# Substitutions in a minibinder against an mRNA interferase

Our target was the mRNA interferase from the endosymbiont GvMRE of Glomus versiforme.

Target sequence: MLLKKTNKPRVIKYRSVYWVKLGKTFGTEIYKTRPCAVMSNDWQNIIGKRVVVVPLTTAPMPSVPFHISIEFDGKEAKILPEQIRSVDKKRIGKKIGELPEEIMIEIEEMLRILLNFHK

Starting binder sequence: MESLEEQRKKLREKFEELKKTSDDDEALKNLEEYIENIEDWDADELSIIEEALDYLFRRIKERQ

A model of the two together, with the target as the first chain:
């Protein structure tokens, strides 16, 4: 019996927060399924097989200068810009919500610093 | 302005034109999946798909 194709692609948008399957990693990298904010732009998210995400965590972590503290889904969370990564779209699970545009700007400013963009 | 049906027709035509001028590549294949499901997208999503088409058209022309 041949199943009907039901694999419609998704339109994954900038600012969206999804559960993302991070799987096995190495060292102190965040792993498991974690909330992640989509940092890549909307049309790149269509044409690529991968999207760029930044993870969030509610877990206790040692402080670093570039973590951003927010309230998300009623809980205190940290955004981890230094753990930005490209993930296959198949790793993207259920949508949780969206980050405010002001928070996206903060993340982008921290990434500018971390990546040593010209000031 | 433009109805959803008019947007869909425009996007199909643009995609077919792009397909004629390009080599087999991964981005074009990914975009084709969105075009094949064109009836499923709202106006905002169709606009995003159009941006992707326009980017690929420019990129392919610049490399030729």
């Amino acid at each position: 019996m041949l199943l009907k194709k039901t694999n419609k692609p998704r339109v994954i948008k900038y600012r969206s927060v999804y559960w993302v399957k991070l799987g096995k990693t190495f060292g102190t990298e965040i792993y498991k399924t974690r909330p992640c904010a989509v940092m890549s732009n909307d049309w790149q998210n269509i044409i690529g097989k991968r999207v760029v995400v930044v993870p969030l965590t509610t877990a206790p972590m040692p402080s670093v200068p570039f973590h951003i503290s927010i309230e998300f889904d009623g809980k205190e969370a940290k955004i981890l810009p230094e753990q930005i990564r490209s993930v296959d779209k198949k790793r993207i699970g259920k949508k949780i919500g969206e980050l405010p545009e002001e928070i996206m700007i903060e993340i982008e400013e921290m990434l500018r610093i971390l990546l040593n963009f010209h000031k | 302005m433009e109805s959803l049906e008019e947007q869909r027709k425009k996007l199909r035509e643009k995609f077919e034109e792009l397909k004629k001028t390009s080599d087999d590549d991964e981005a074009l294949k990914n975009l084709e999946e969105y075009i094949e499901n064109i009836e499923d997208w709202d106006a905002d999503e169709l606009s995003i798909i159009e941006e992707a088409l326009d980017y690929l058209f420019r990129r392919i022309k610049e490399r030729q």

Every structure here, and every gain, loss or tie, was computed rather than measured.

## Mutant 1

We began with binder substitutions Asn30 to Gln, Asn37 to Tyr, Trp41 to Tyr and Tyr55 to Val. On the target, Asn30 had hydrogen-bonded to the Ile47 backbone, Asn37 had touched Lys8, Trp41 had covered Pro9 and Val11, and Tyr55 had met Trp43 and Ile47.

With these in place, the binder was predicted to fall far behind the start, which remained the current lead. No reliable bound structure emerged, so we could not single out a cause.

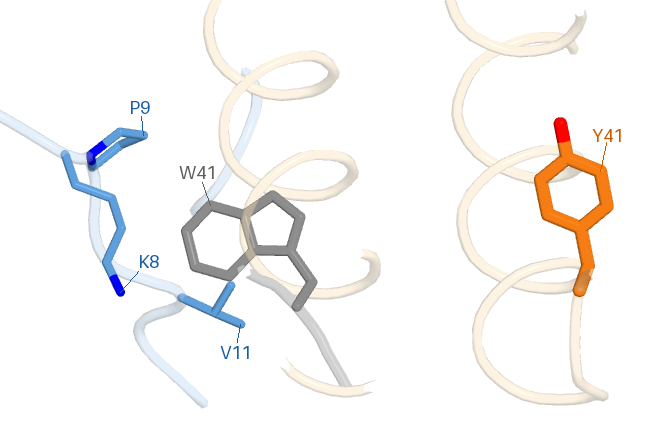
Trp41 to Tyr, overlaid on the earlier pose, with the old side chain gray, the new one orange, and target Lys8, Pro9 and Val11 blue. Each close-up shows one of several predicted models, with close polar atoms joined by dashes; the description keeps to bonds found in a majority of the models.

## Mutant 2

Next came Trp41 to Ala and Ile49 to Gln. The tryptophan had rested on target Pro9 and Val11, the isoleucine on target Ile46.

The computed verdict was strongly unfavorable, and the binder's placement was uncertain. Stripping nonpolar surface from these hydrophobic contacts was a plausible cause.

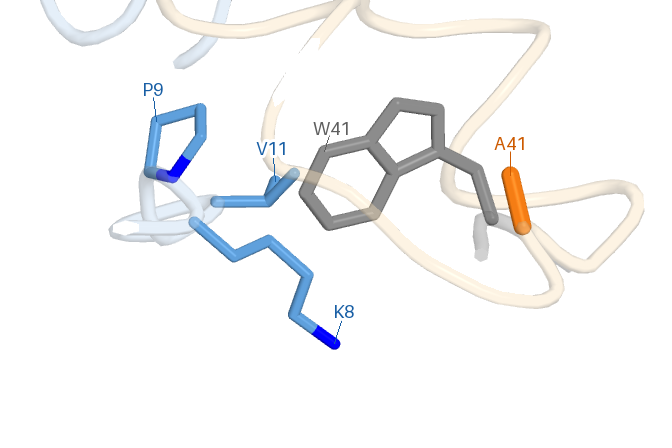
Trp41 to Ala, overlaid on the earlier pose beside target Lys8, Pro9 and Val11.

## Mutant 3

Glu26 to Asn replaced the salt-bridge partner of target Lys49, while Tyr55 to Asp replaced the ring against target Trp43 and Ile47.

We could label this pair affinity-reducing in the prediction. Asn26 made no lasting contact and Asp55 kept only Trp43. New salt bridges, from binder Glu36 and Asp40 to target Lys5 and Lys4, apparently could not offset losing the old one and putting a charge beside a hydrophobic patch.

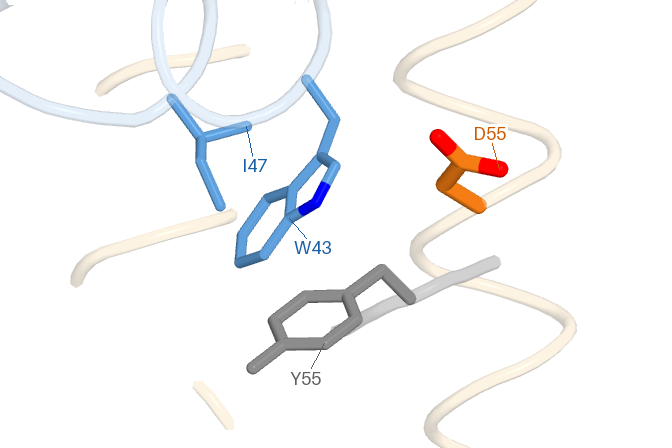
Tyr55 to Asp, with target Trp43 and Ile47.

## Mutant 4

Now take Asn37 to Tyr in helix 2 and Ile49 to Met in helix 3. The old residues had touched target Lys8 and Ile46, respectively.

What these did, basically, was boost predicted binding, and both entered the current lead. Tyr37 lay along target Lys5, Asn7, Lys8 and Pro9 and hydrogen-bonded to the Lys8 backbone, whereas Met49 only grazed target Val11 and Ile46. Wider coverage of the target's loop seemed a likely reason, though neither substitution was tested alone.

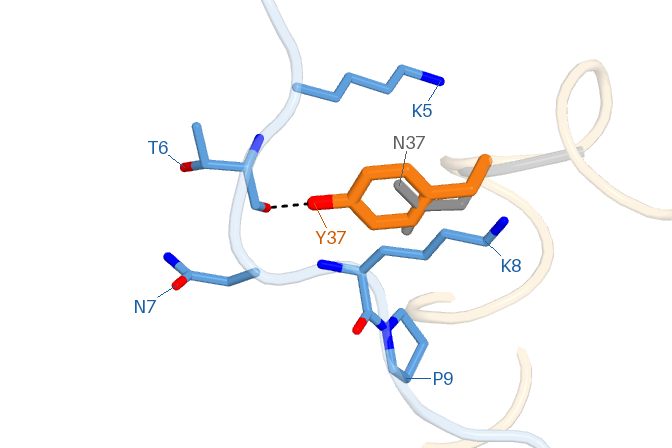
Asn37 to Tyr, with the target stretch from Lys5 to Pro9.

## Mutant 5

Glu45 to Arg came with Met49 to Leu. The glutamate had leaned on target Val11, and the methionine had brushed Val11 and Ile46.

As modeled, the pair appeared to impair binding severely, leaving no dependable complex. Reversing a charge near the target's lysine-rich loop may have caused repulsion.

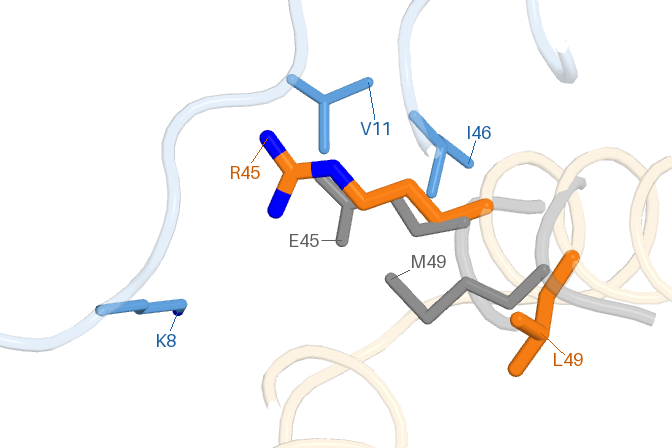
Glu45 to Arg and Met49 to Leu, with target Lys8, Val11 and Ile46.

## Mutant 6

Here we had Asn30 to His and Glu51 to Met. The asparagine had contacted target Ile47 and bonded to its backbone, while the glutamate had lain against target Trp43.

So altered, the binder badly underperformed the current lead in the prediction. His30 kept the hydrogen bond and added target Gly48 and Lys49, but Met51 hardly reached Trp43, and binder Ile48 lost it. Poorer coverage of that ring may have contributed, although the contacts did not explain so large a drop.

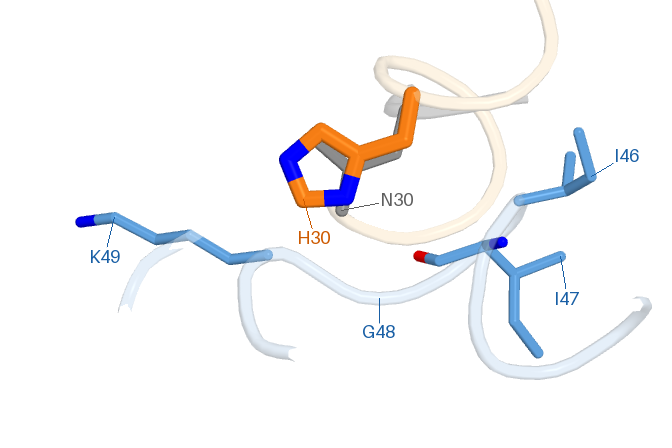
Asn30 to His, with target Ile46, Ile47, Gly48 and Lys49.

## Mutant 7

Glu45 to Trp and Ala52 to Ile enlarged helix 3 residues that had touched target Val11 and Trp43, respectively.

For this pair, the predicted binding verdict was heavily unfavorable. Without a trustworthy bound structure, we could only suspect that the extra bulk kept the helix from seating.

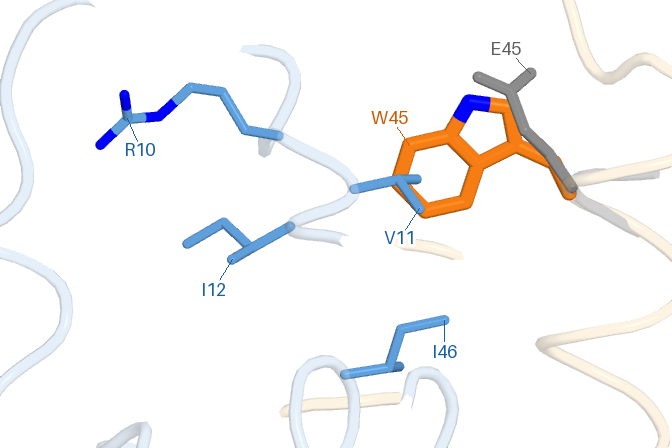
Glu45 to Trp, overlaid on the earlier pose near target Arg10, Val11, Ile12 and Ile46.

## Mutant 8

This mutant combined Glu26 to Arg, Leu31 to Ala, Tyr34 to Asp and Tyr55 to Phe. On the target, Glu26 had paired with Lys49, Leu31 had skimmed Ile46, and Tyr55 had covered Trp43 and Ile47. Binder Tyr34 had nestled among target Pro9, Arg10, Val11 and Ile46, hydrogen-bonding to the Arg10 backbone and to Lys89.

The calculation marked the set as sharply affinity-reducing and settled on no clear arrangement. Losing such a well-connected tyrosine was one suspect, and placing arginine opposite a lysine was another.

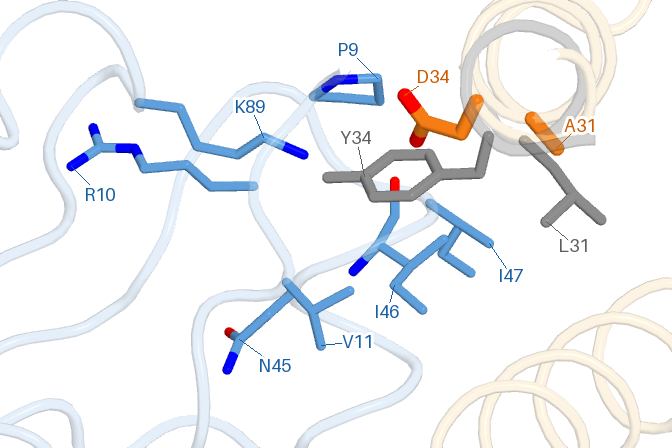
Tyr34 to Asp and Leu31 to Ala, overlaid on the earlier pose near target Pro9, Arg10, Val11, Ile46 and Lys89.

## Mutant 9

Then came Tyr34 to Gln, Trp41 to Phe, Glu51 to Tyr and Tyr55 to Leu. On the target, Tyr34 had bridged the Pro9 loop, Ile46 and Lys89, and Trp41 had covered Lys8, Pro9 and Val11. Glu51 and Tyr55 had shared target Trp43, with Tyr55 also reaching Ile47.

Their net effect was to cut predicted binding drastically. The complex was too uncertain to interpret, though disturbing the loop and helix contacts together may have been too much.

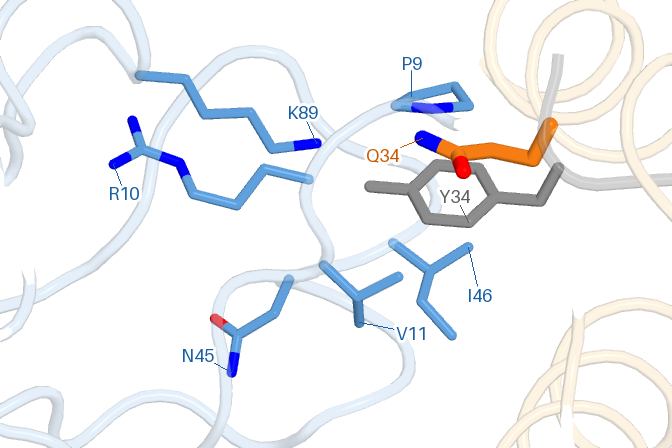
Tyr34 to Gln, with target Pro9, Arg10, Val11, Ile46 and Lys89.

## Mutant 10

Consider Tyr37 to Phe with Asp40 to Lys. The tyrosine had lined the target loop and bonded to the backbone of Lys8, a residue the aspartate also touched.

This pair appeared, in the model, to weaken binding greatly, and no credible placement was found. Phenylalanine lacked the hydrogen-bonding hydroxyl, and lysine brought positive charge to an already positive loop, so either could have mattered.

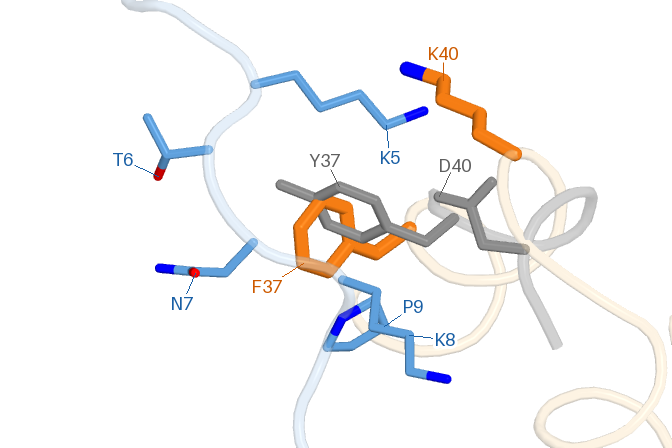
Tyr37 to Phe and Asp40 to Lys, with target Lys5 through Pro9.

## Mutant 11

Tyr34 to Phe changed the residue hydrogen-bonded to target Arg10 and Lys89, and Tyr55 to Leu changed the one spanning target Trp43 and Ile47.

With both in place, the binder was predicted to trail the current lead by a wide margin. Phe34 preserved the ring's packing but made no hydrogen bonds, while Leu55 kept only Trp43. Binder Glu45, Ile48 and Glu51 also lost contacts. This suggested a role for the Tyr34 hydroxyl, without isolating it.

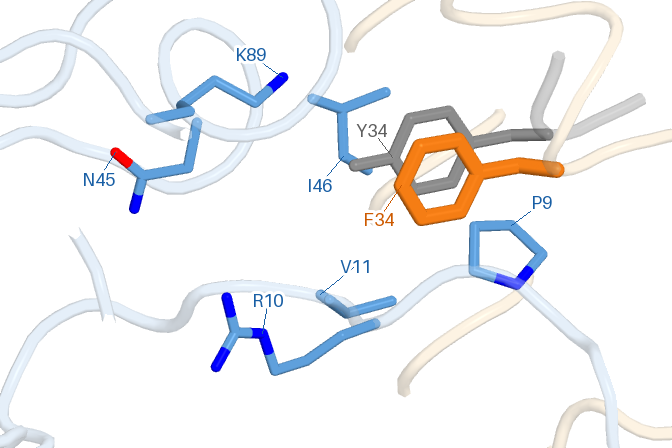
Tyr34 to Phe, with target Pro9, Arg10, Val11, Ile46 and Lys89.

## Mutant 12

Gln7 to Met and Lys10 to Arg took us to the binder's first helix, where neither old residue had consistently touched the target.

The computed verdict on binding was about neutral, and the current lead was kept. The new side chains made no stable contact either, presumably because they sat too far away.

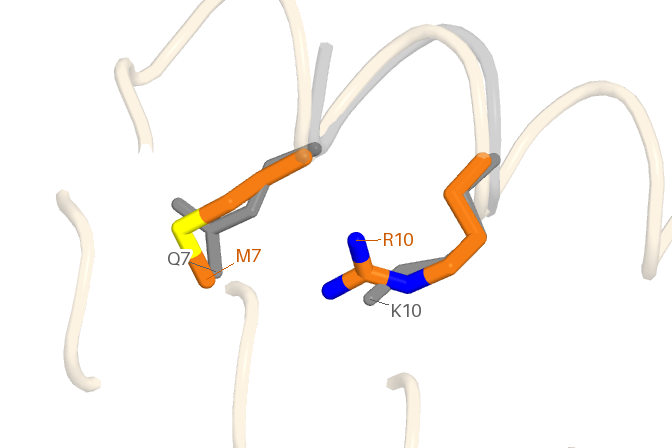
Binder substitutions Gln7 to Met and Lys10 to Arg, with no target residue near enough to draw.

## Mutant 13

Back in helix 3, we had Glu45 to Leu and Met49 to Tyr. The glutamate had contacted target Val11, with the methionine lightly touching Val11 and Ile46.

The prediction classed these as strongly affinity-reducing, with no well-defined complex. Losing a negative charge, or crowding the interface with a rigid ring, might have been responsible.

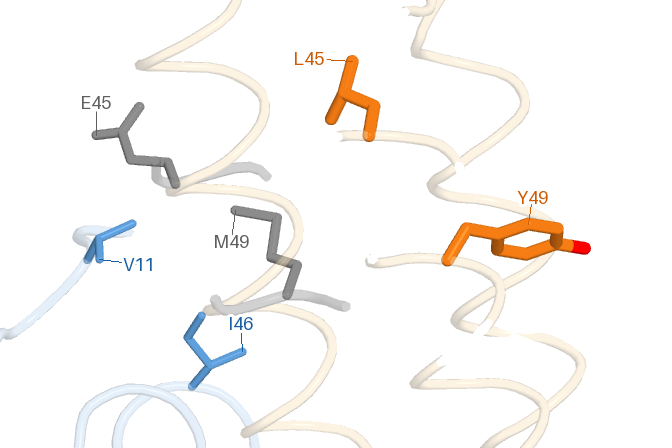
Met49 to Tyr and Glu45 to Leu, overlaid on the earlier pose beside target Val11 and Ile46.

## Mutant 14

Glu45 to Leu returned, now with Asp40 to Ala. The old side chains had met target Val11 and Lys8, respectively.

What this did was reduce expected binding steeply, again without a reliable structure. Both substitutions removed acids near a basic stretch of the target, so weaker electrostatic attraction was a reasonable guess.

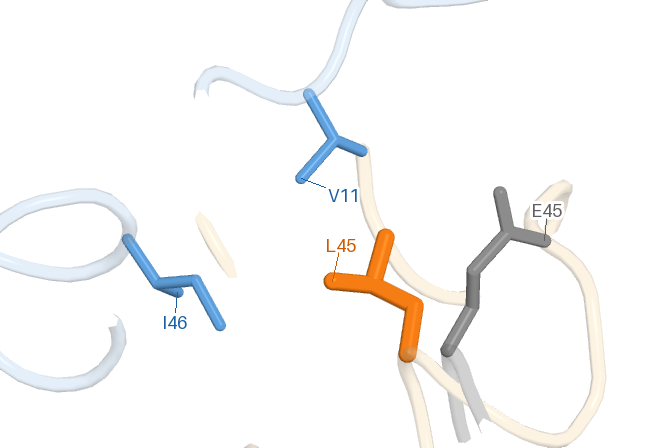
Glu45 to Leu, with target Val11 and Ile46.

## Mutant 15

Tyr34 to Leu and Tyr37 to His exchanged the tyrosines that had lain along the target loop, bonding to its backbone at Arg10 and Lys8.

Modeled together, they appeared to impair binding substantially. On the target, Leu34 retained only Pro9 and Ile46, and His37 only Lys8 and Pro9. Neither formed a hydrogen bond, so the smaller side chains probably lacked tyrosine's combination of reach and polar tip.

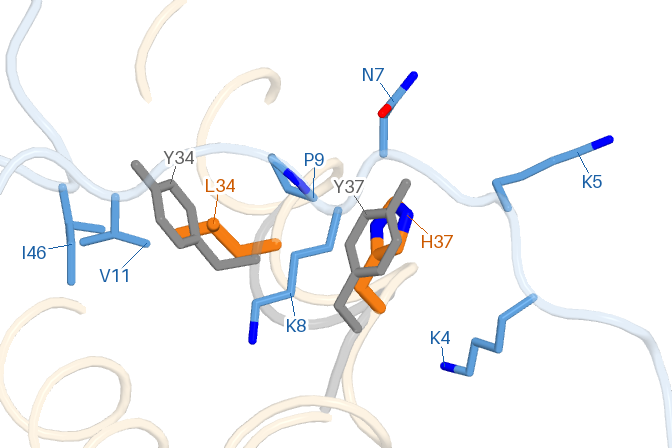
Tyr37 to His and Tyr34 to Leu, with target Lys5, Asn7, Lys8, Pro9, Val11 and Ile46.

## Mutant 16

Ala27 to Gly arrived with Trp41 to Tyr. The alanine had touched target Ile47, and the tryptophan had covered target Lys8, Pro9 and Val11.

Carrying these, the binder was predicted to outperform the current lead, and it took over that role. Gly27 scarcely reached Ile47. Tyr41 kept Lys8 and Val11 and hydrogen-bonded to the Pro9 backbone. Binder Asp40 gained a backbone hydrogen bond to Lys8, while Tyr37 lost its own. A better polar fit to the loop may have helped, though the glycine's share was unknown.

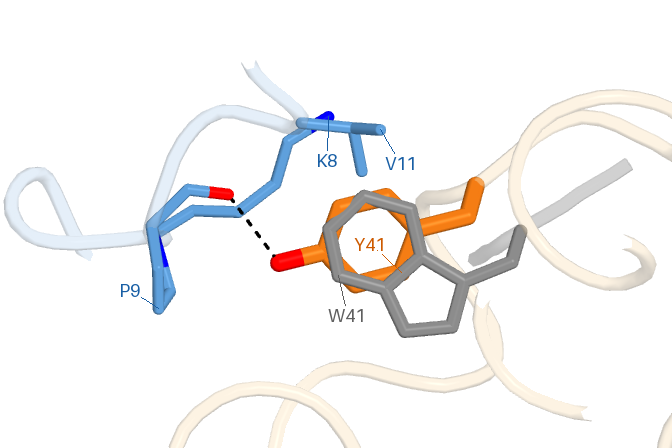
Trp41 to Tyr, with target Lys8, Pro9 and Val11.

## Mutant 17

Next were Glu2 to Pro, Asn30 to Gln, Glu33 to Lys and Tyr55 to Val. Glu2 had lacked a steady partner. On the target, Asn30 had bonded to the Ile47 backbone, Glu33 had grazed Pro9, and Tyr55 had met Trp43 and Ile47.

Here the predicted verdict was favorable, and all four joined the current lead. Gln30 lost the hydrogen bond but lay against Ile47 and target Lys49, where binder Glu26 also gained packing. Val55 kept Trp43, while Pro2 and Lys33 added no contacts. Closer packing around Lys49 was a possible explanation.

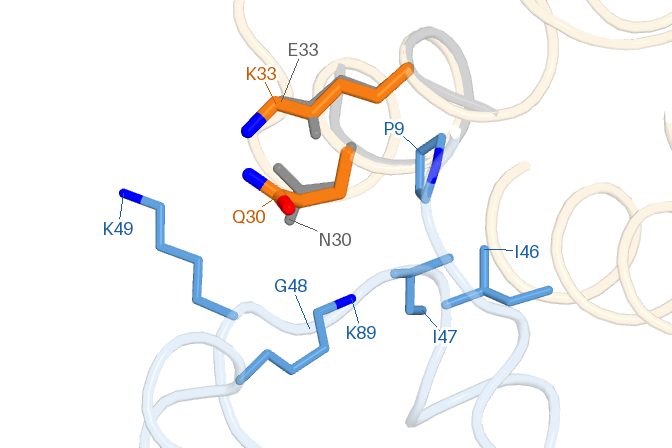
Asn30 to Gln and Glu33 to Lys, with target Pro9, Ile47, Lys49 and Lys89.

## Mutant 18

Glu26 to Arg was paired with Leu56 to His. The glutamate had formed the salt bridge to target Lys49, and the leucine had rested on target Ile47.

This combination was scored as lowering predicted affinity. His56 kept Ile47 and gained packing and a hydrogen bond with target Trp43, but Arg26 put positive charge beside Lys49. Trading attraction for repulsion probably outweighed the new bond.

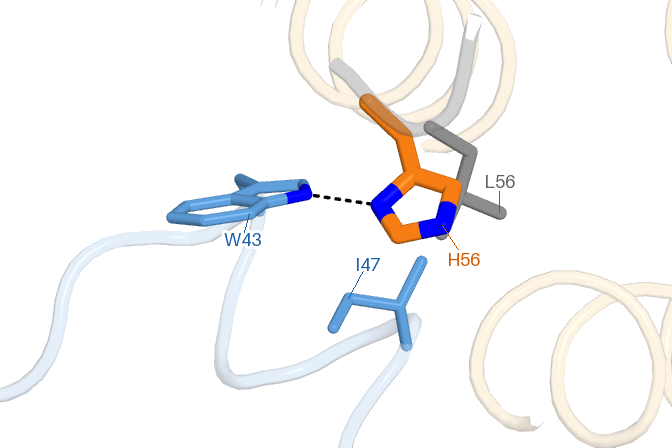
Leu56 to His, with target Trp43 and Ile47.

## Mutant 19

Gln30 to Leu came with Tyr34 to Arg. The glutamine had touched target Ile47 and Lys49. The tyrosine had contacted target Pro9, Val11 and Ile46 and bonded to Arg10 and Lys89.

In essence, these reduced modeled binding. Leu30 kept its neighbors and added target Gly48. Arg34 preserved the Arg10 backbone bond but lost Val11 and faced Lys89 with a like charge, which seemed the likelier liability.

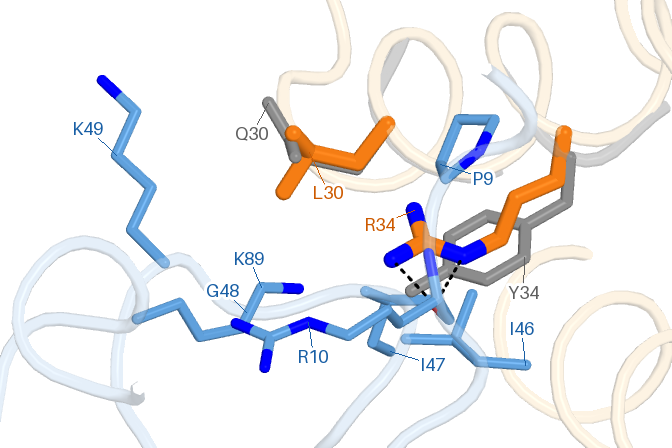
Tyr34 to Arg and Gln30 to Leu, with target Pro9, Arg10, Ile46 through Lys49, and Lys89.

## What the predictions favored

The best design was mutant 17, predicted to bind far better than the start. It carried Glu2 to Pro, Ala27 to Gly, Asn30 to Gln, Glu33 to Lys, Asn37 to Tyr, Trp41 to Tyr, Ile49 to Met and Tyr55 to Val.

Final binder sequence: MPSLEEQRKKLREKFEELKKTSDDDEGLKQLEKYIEYIEDYDADELSIMEEALDVLFRRIKERQ

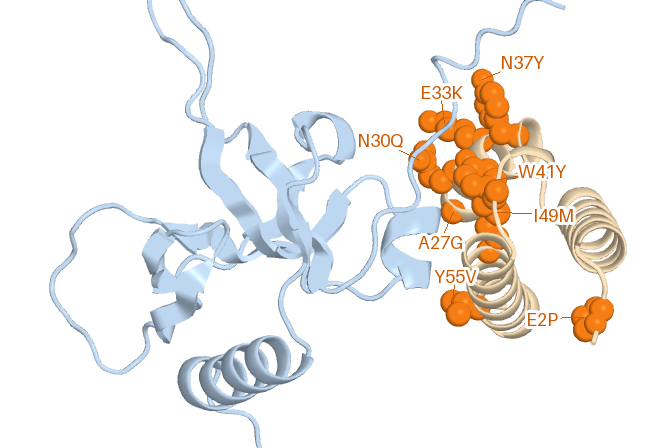
The final complex, with the target pale blue, the binder pale orange, and side chains changed from the start as orange spheres.

Notice that every substitution in mutant 1, which fared so poorly, ended up in this design. Context evidently mattered, and since no substitution was tried alone, our lessons remained inferences.

Along the target's loop from Asn7 to Val11, the predictions favored binder tyrosines at 34, 37 and 41, offering rings for packing and hydroxyls for hydrogen bonds. Against the target helix bearing Trp43, Ile46 and Ile47, they favored a mostly nonpolar binder face of Ile48, a small Ala52, Val55 and Leu56, flanked by Gln30 and Glu51. Around the target's lysines, they favored acids: binder Glu26 opposite Lys49, the never-varied Asp44 opposite Lys13, and Asp40 and Glu45 near the basic loop.

They disfavored mutants that replaced binder Tyr34, removed or reversed the charge at 26, 40 or 45, or stripped the ring from 41. Overall, they favored tyrosines on the target's loop, compact hydrophobic side chains on its helix, and negative charge near its lysines.